# Editing a nanobody against an Enterobacteriaceae decarboxylase

Target decarboxylase: MPFVRIMTGDRYSEIQQKQISDILHQALTETFAVPAQDRFHFFECFAAGDRYIDRHYLSTGRTEGAILFNIVAGKPRSTEQKSALYRQLAAQLNEKMGIDGGDVMVVIQFTAAEDWSFSGGKRYQP

Starting nanobody: QVQLVESGGGLVQAGGSLRLSCVVSGSSIKNALLGWYRQAPGKQRELVAAIIDPENIHYVDSVKGRFTISKDNAKKTVYLQMNSLKPEDTADYFCNLHRFGRTFIDVWGQGTQVTVSS

The predicted pose of the binder on its target:
Amino acid sequence: MPFVRIMTGDRYSEIQQKQISDILHQALTETFAVPAQDRFHFFECFAAGDRYIDRHYLSTGRTEGAILFNIVAGKPRSTEQKSALYRQLAAQLNEKMGIDGGDVMVVIQFTAAEDWSFSGGKRYQP
Amino acid sequence: QVQLVESGGGLVQAGGSLRLSCVVSGSSIKNALLGWYRQAPGKQRELVAAIIDPENIHYVDSVKGRFTISKDNAKKTVYLQMNSLKPEDTADYFCNLHRFGRTFIDVWGQGTQVTVSS
């Protein structure tokens, strides 16, 4: 169910973008019980003049590699599930890609099933 | 300072093989994106192959099955094994290090010439 807007600068390559998507999907599958065949990730890449991000607000220091994950999920998840997602995502991005944890930002919005139409003009009915 | 030095280019007959090396100094290459690019005279530089780790490798279609990219994190070296070389593979070959972390790094080597004769 979730779709994710992955907002970055313009210096991530296609290969790096694919790896970011794979890491995020695995984290969603393992912590949010998202099905393996339920991936909707959209990269929005900003030139330097198109984004303004505070370097130190609640961060050890953001760089040109800063990423915002805007996750639009279905039903609410617990604090424990959200905390596990945040930890796994930041840890795996660091371990596999060298991305610093200070560059990883996540915002989640929860929705009802009626807020979704996946196709055909049909309201989603789980 | 981060520096990349390519080697292993030269003249080879069609069907032959070459192994390019790119040695990185001044940075770890673990978790970095390392790539080989090439530029023929009058053409734009194009990606040939790229690697983050053995599970994250990309090749341009024209070299699939003939070229193999690999890297050795301990030696800070990325390799391009080029087999079944064709005259159309003639170009300057460049390596690139693209690494995120506390400091963003996007550095190019000076290149090594590969000439494939018919």

The site on the target combined a helical face (Ile15, Gln16, Lys18, Gln19, Asp22), a second helical patch (Glu95 to Met97), and loops around Arg11, Thr60 to Gly65, and Asp100. Numbering is sequential along each chain, with no antibody scheme applied. All structures, and all judgments of whether binding rose, fell or held, were computed rather than measured.

## Aspartate in place of His98

The binder's His98, in CDR3, hydrogen-bonded to the target's Arg11 backbone and to Gln16. The binder bearing aspartate there was predicted to fall far below the running best, at that point the starting design.

No reliable binding pose emerged. Histidine can donate a hydrogen bond, whereas charged aspartate is shorter and only accepts, so it probably could not satisfy the same partners.

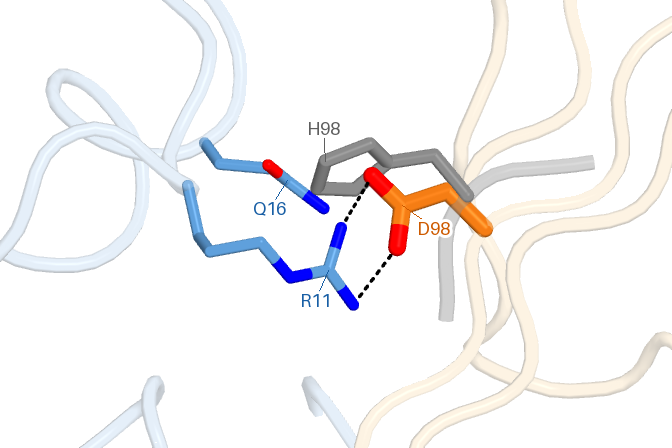
Aspartate in place of His98 near the target's Arg11 and Gln16, with the old side chain gray, the new one orange and target residues blue. Only one of the repeated predictions is pictured each time, with dashes for its possible hydrogen bonds; some don't hold up in repeat predictions, and the text doesn't count them.

## Lysine in place of Arg102

Arg102, in CDR3, hydrogen-bonded to the target's Thr60 backbone and lay against its Asp100, forming a salt bridge. Modeling suggested that lysine raised affinity, and the edit was carried forward.

Lys102 kept the salt bridge and packing, and also hydrogen-bonded to Thr60. Its compact charged tip may fit better between the two, though such similar contacts hardly explain the gain.

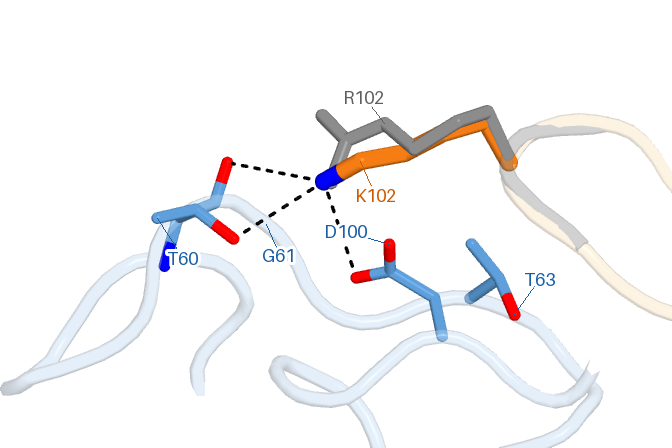
Lysine in place of Arg102, with the target's Thr60, Thr63 and Asp100.

## Lysine in place of Asn31, tyrosine in place of Ile52, leucine in place of Lys102

Asn31, in CDR1, hydrogen-bonded to the target's Glu95 backbone and rested on Lys96 and Met97. Ile52, in CDR2, lay against the target's Gln16 and Gln19, while Lys102 held the salt bridge. The predicted effect of the three edits was strongly unfavorable.

The variant could not be placed with confidence. Lost charge pairing, crowding by tyrosine and repulsion near the target's Lys96 were all plausible, but inseparable here.

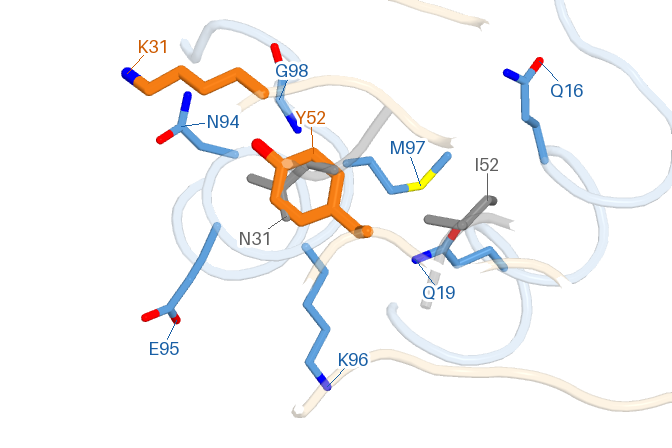
Tyrosine in place of Ile52 and lysine in place of Asn31, with the target's Gln16, Gln19 and Asn94 to Gly98.

## Glycine in place of Asn31

Asn31 still held its contacts with the target's Glu95, Lys96 and Met97. The binder bearing glycine there outperformed the running best in the predictions and replaced it.

Gly31 only grazed Lys96 and Met97, while the binder's Asp53 gained a hydrogen bond to the target's Gln19. Removing the side chain may have let the loops settle differently. The bond to Glu95 appeared dispensable.

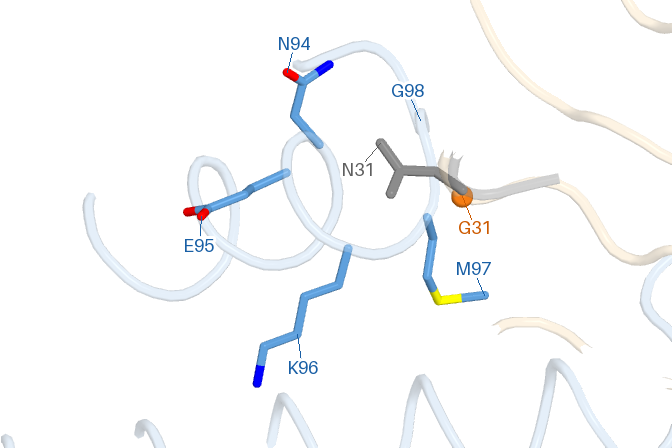
Glycine in place of Asn31, beside the target's Asn94 to Gly98.

## Isoleucine in place of His58

His58, in CDR2, only brushed the target's Ile15. Modeling suggested that the binder retained about the same affinity with isoleucine, and the edit was not kept.

Ile58 did pack against Ile15, a natural hydrophobic pairing, but the contact may have been too peripheral to matter.

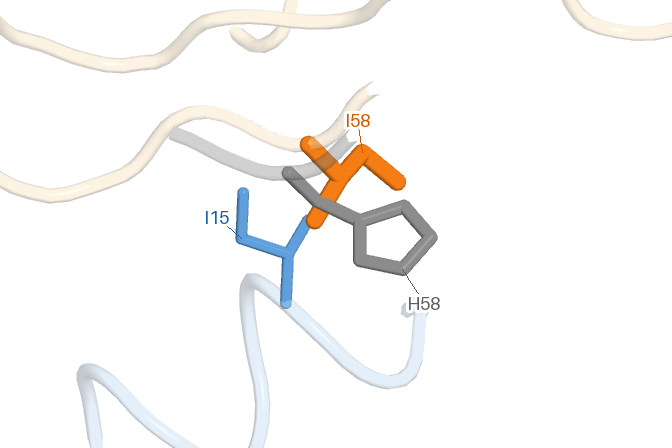
Isoleucine in place of His58, next to the target's Ile15.

## Leucine in place of Ile57, asparagine in place of Gly101, leucine in place of Phe104

Ile57, in CDR2, skimmed the target's Ile15. In CDR3, Gly101 lightly touched the target's Thr63, Gly98, Asp100 and Asp103, and Phe104 lay on Arg11. The computed effect on binding was unfavorable, so the running best stood.

Leu57 and Leu104 kept their predecessors' partners, but Asn101 grazed only the target's Gly98, and the binder's Ile52 lost its packing on Ile15. Losing glycine's flexibility, or a flat ring against arginine, could each have contributed.

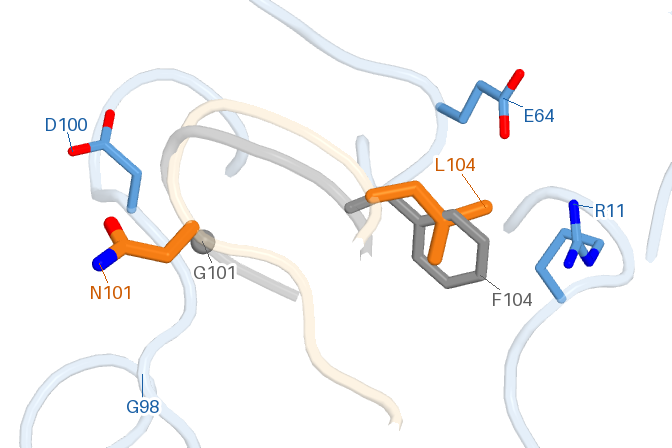
Asparagine in place of Gly101 and leucine in place of Phe104, with the target's Arg11, Glu64, Gly98 and Asp100.

## Tyrosine in place of Asn56

Asn56, in CDR2, packed against the target's Gln19 alone. The binder bearing tyrosine was predicted to beat the running best, and the edit was adopted.

Tyr56 spread across the target's Lys18, Gln19 and Asp22 and hydrogen-bonded to Asp22. A ring can cover the nonpolar stems of such side chains while its hydroxyl reaches a carboxylate. That probably outweighed the loss of the binder's Asp53 bond to Gln19.

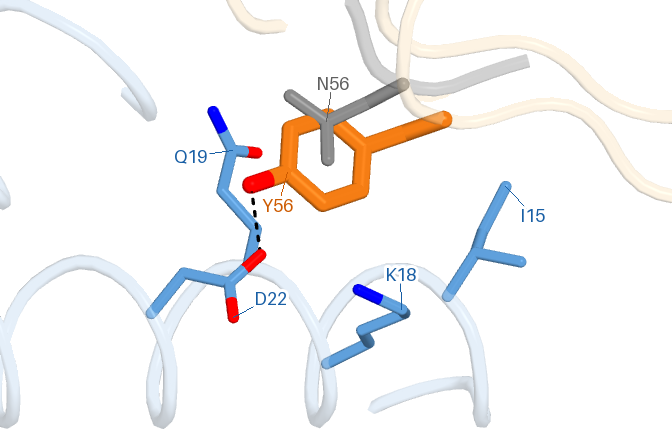
Tyrosine in place of Asn56, with the target's Ile15, Lys18, Gln19 and Asp22.

## Leucine in place of Ile52

Ile52 now sat against the target's Ile15 and Gln16. Modeling suggested that the binder lost affinity with leucine, and isoleucine stayed.

Leu52 packed on Gln16 and Gln19 but no longer on Ile15, and the binder's Asp53 regained its bond to Gln19. In this setting, leucine's different branching seemingly cost a hydrophobic contact worth more than that bond.

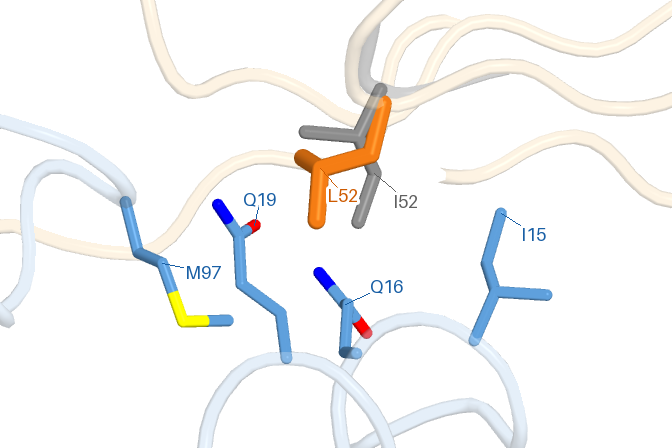
Leucine in place of Ile52, with the target's Ile15, Gln16, Gln19 and Met97.

## Arginine in place of Gly31, glycine in place of Tyr56, isoleucine in place of Phe104

Gly31 grazed the target's Lys96 and Met97, Tyr56 covered Lys18, Gln19 and Asp22, and Phe104 rested on Arg11. The predicted effect was very unfavorable, and the edits were dropped.

Arg31 packed along the target's Glu95 to Gly98, Gly56 made no lasting contact, and Ile104 shifted to Glu64. Elsewhere, the binder's His58 met Ile15, Phe100 met Ile99, and Gly101 formed a backbone hydrogen bond with the target's Gly98. However, the binder's Ile52 came off Ile15 and Gln16. The new contacts apparently could not offset the weakened hold on that helix.

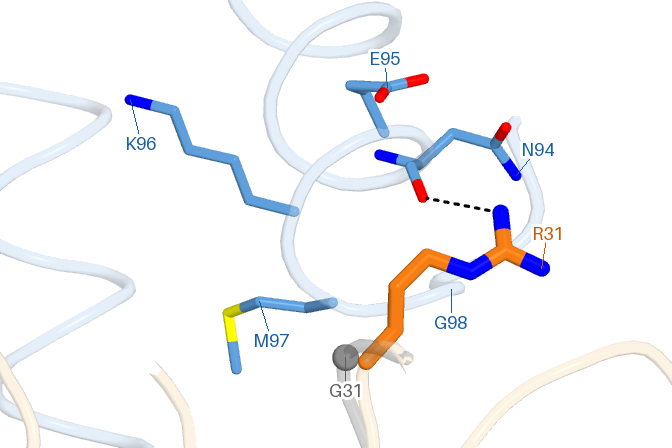
Arginine in place of Gly31, beside the target's Asn94 to Gly98.

## Tyrosine in place of Ile52

Ile52 packed against the target's Ile15 and Gln16. The binder bearing tyrosine as its only edit was predicted to do far worse than the running best.

It had no dependable pose. The ring was probably too bulky for this spot against the helix, which could also account for the earlier variant containing Tyr52.

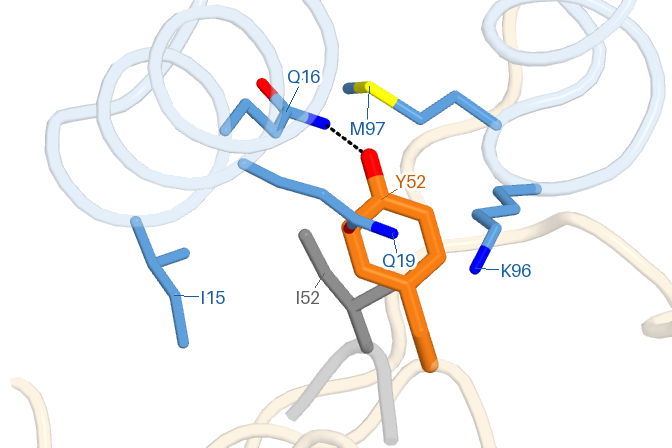
Tyrosine in place of Ile52, with the target's Ile15, Gln16, Gln19, Lys96 and Met97.

## Valine in place of Gly31, leucine in place of Ile52, asparagine in place of Asp53

Gly31 lightly touched the target's Lys96 and Met97, Ile52 lay on Ile15 and Gln16, and Asp53, in CDR2, brushed Gln19. Modeling suggested that affinity was roughly preserved, and the running best was unchanged.

Val31 packed on the target's Lys96, Met97 and Gly98, while Asn53 still only brushed Gln19. Leu52 reached Ile15 as well as Gln16 and Gln19, hinting that its fit depended on its neighbors.

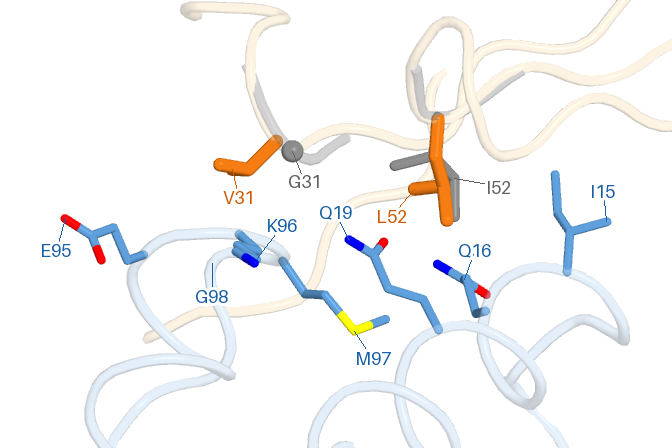
Leucine in place of Ile52 and valine in place of Gly31, with the target's Ile15, Gln16, Gln19 and Glu95 to Gly98.

## Tyrosine in place of Ile52, valine in place of Phe100, tyrosine in place of Gly101

Ile52 contacted the target's Ile15 and Gln16. The binder's Phe100, in CDR3, lay across the target's Arg11, Tyr12, Glu64 and Gly65, and Gly101 skimmed the surface around Thr63 and Asp100. The computed effect was severely unfavorable, and nothing was kept.

No trustworthy pose was found. Tyr52 had done this by itself, so the variant said little about either CDR3 edit.

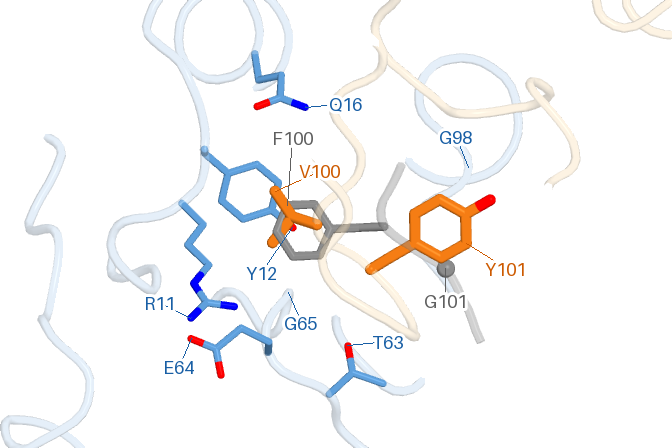
Valine in place of Phe100 and tyrosine in place of Gly101, with the target's Arg11, Tyr12, Thr63 to Gly65, and Gly98.

## Threonine in place of Ser28, methionine in place of Ile57, glutamine in place of His98

Neither Ser28, in CDR1, nor Ile57 had a persistent target contact, while His98 bonded to the target's Arg11 backbone and Gln16. The binder bearing these edits was predicted to outperform the running best, and all three were carried forward.

Thr28 stayed clear of the target, and Met57 just reached Ile15. Gln98 kept the bond to Arg11 but not to Gln16. Unlike aspartate, glutamine can donate a hydrogen bond, which may be why it was tolerated. The contacts did not explain the gain.

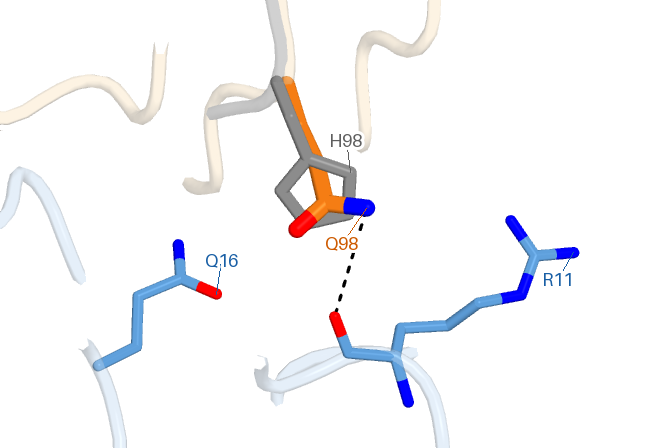
Glutamine in place of His98, with the target's Arg11 and Gln16.

## Isoleucine in place of Leu33, phenylalanine in place of Met57, leucine in place of Phe104

Leu33, in CDR1, packed on the target's Ile15 and Gln16, Met57 grazed Ile15, and Phe104 lay on Arg11. Modeling suggested a large loss of affinity, and the edits were discarded.

The pose became uncertain. Leu104 had previously allowed a pose, so altered branching at 33 or added bulk at 57 seemed likelier causes, though neither was tested alone.

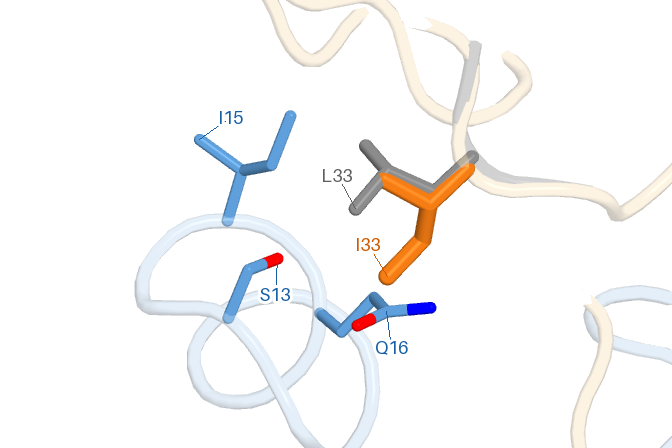
Isoleucine in place of Leu33, overlaid on the earlier design's pose, with the target's Ser13, Ile15 and Gln16.

## Leucine in place of Ile52, asparagine in place of Asp53, glycine in place of Glu55

Ile52 by now packed on the target's Ile15, Gln16 and Gln19. Asp53 brushed Gln19, and Glu55, also in CDR2, had no stable contact. The predicted effect was favorable, and this variant became the running best.

Leu52 kept all three partners and added the target's Met97. Asn53 hydrogen-bonded to Gln19 and the Lys96 backbone, linking the two helical patches. Gly55 remained off the target but may have loosened the loop. Leu52 and Asn53 had brought no gain alongside Val31, so context probably mattered, and no single edit could be credited.

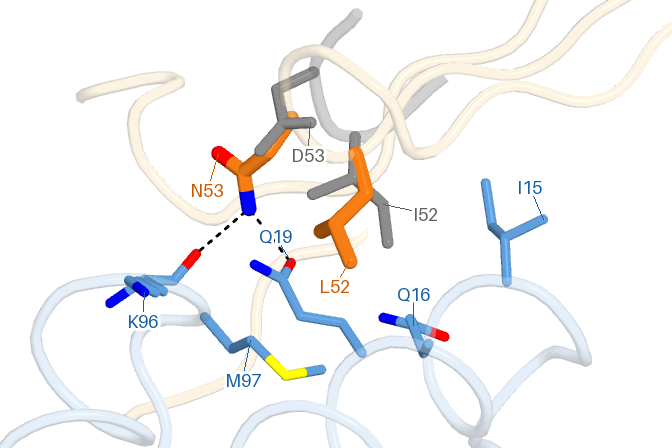
Leucine in place of Ile52 and asparagine in place of Asp53, with the target's Ile15, Gln16, Gln19, Lys96 and Met97.

## The overall best design

Final nanobody: QVQLVESGGGLVQAGGSLRLSCVVSGSTIKGALLGWYRQAPGKQRELVAAILNPGYMHYVDSVKGRFTISKDNAKKTVYLQMNSLKPEDTADYFCNLQRFGKTFIDVWGQGTQVTVSS

This design carried Thr28, Gly31, Leu52, Asn53, Gly55, Tyr56, Met57, Gln98 and Lys102. It was predicted to bind far better than the start, with a confidently modeled interface.

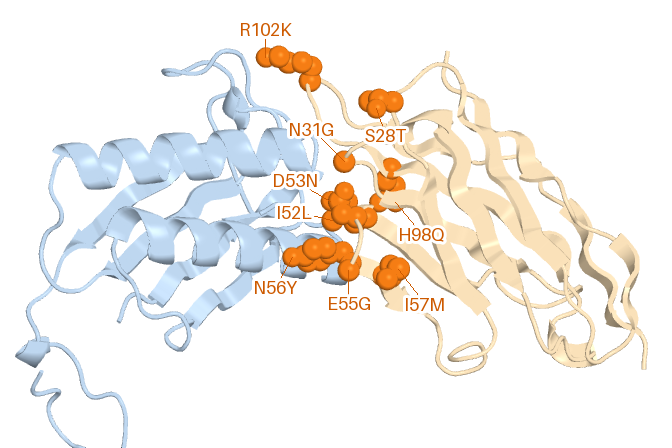
The final complex, with the target pale blue, the binder pale orange and side chains that differ from the start as orange spheres.

## What this target wants from a binder

The predictions favored medium aliphatic side chains against the target's Ile15 and Gln16: leucine at binder position 33, and isoleucine or, with suitable neighbors, leucine at 52. Along the same helix, they favored tyrosine at 56 reaching Asp22. Asparagine at 53 linked Gln19 to the Lys96 backbone in the best design.

In CDR3, they favored lysine at 102, paired with the target's Asp100 and Thr60, and a hydrogen-bond donor such as histidine or glutamine at 98. Phenylalanines at binder positions 100 and 104 covered the target's loops around Arg11, Glu64 and Gly65. Every variant replacing either was predicted to be worse, though always with other edits present.

Glycine was preferred to asparagine at 31, and long basic residues there appeared only in poorly faring combinations. The clearest things to avoid were tyrosine at 52 and aspartate at 98, each of which alone cost the binder a reliable modeled pose.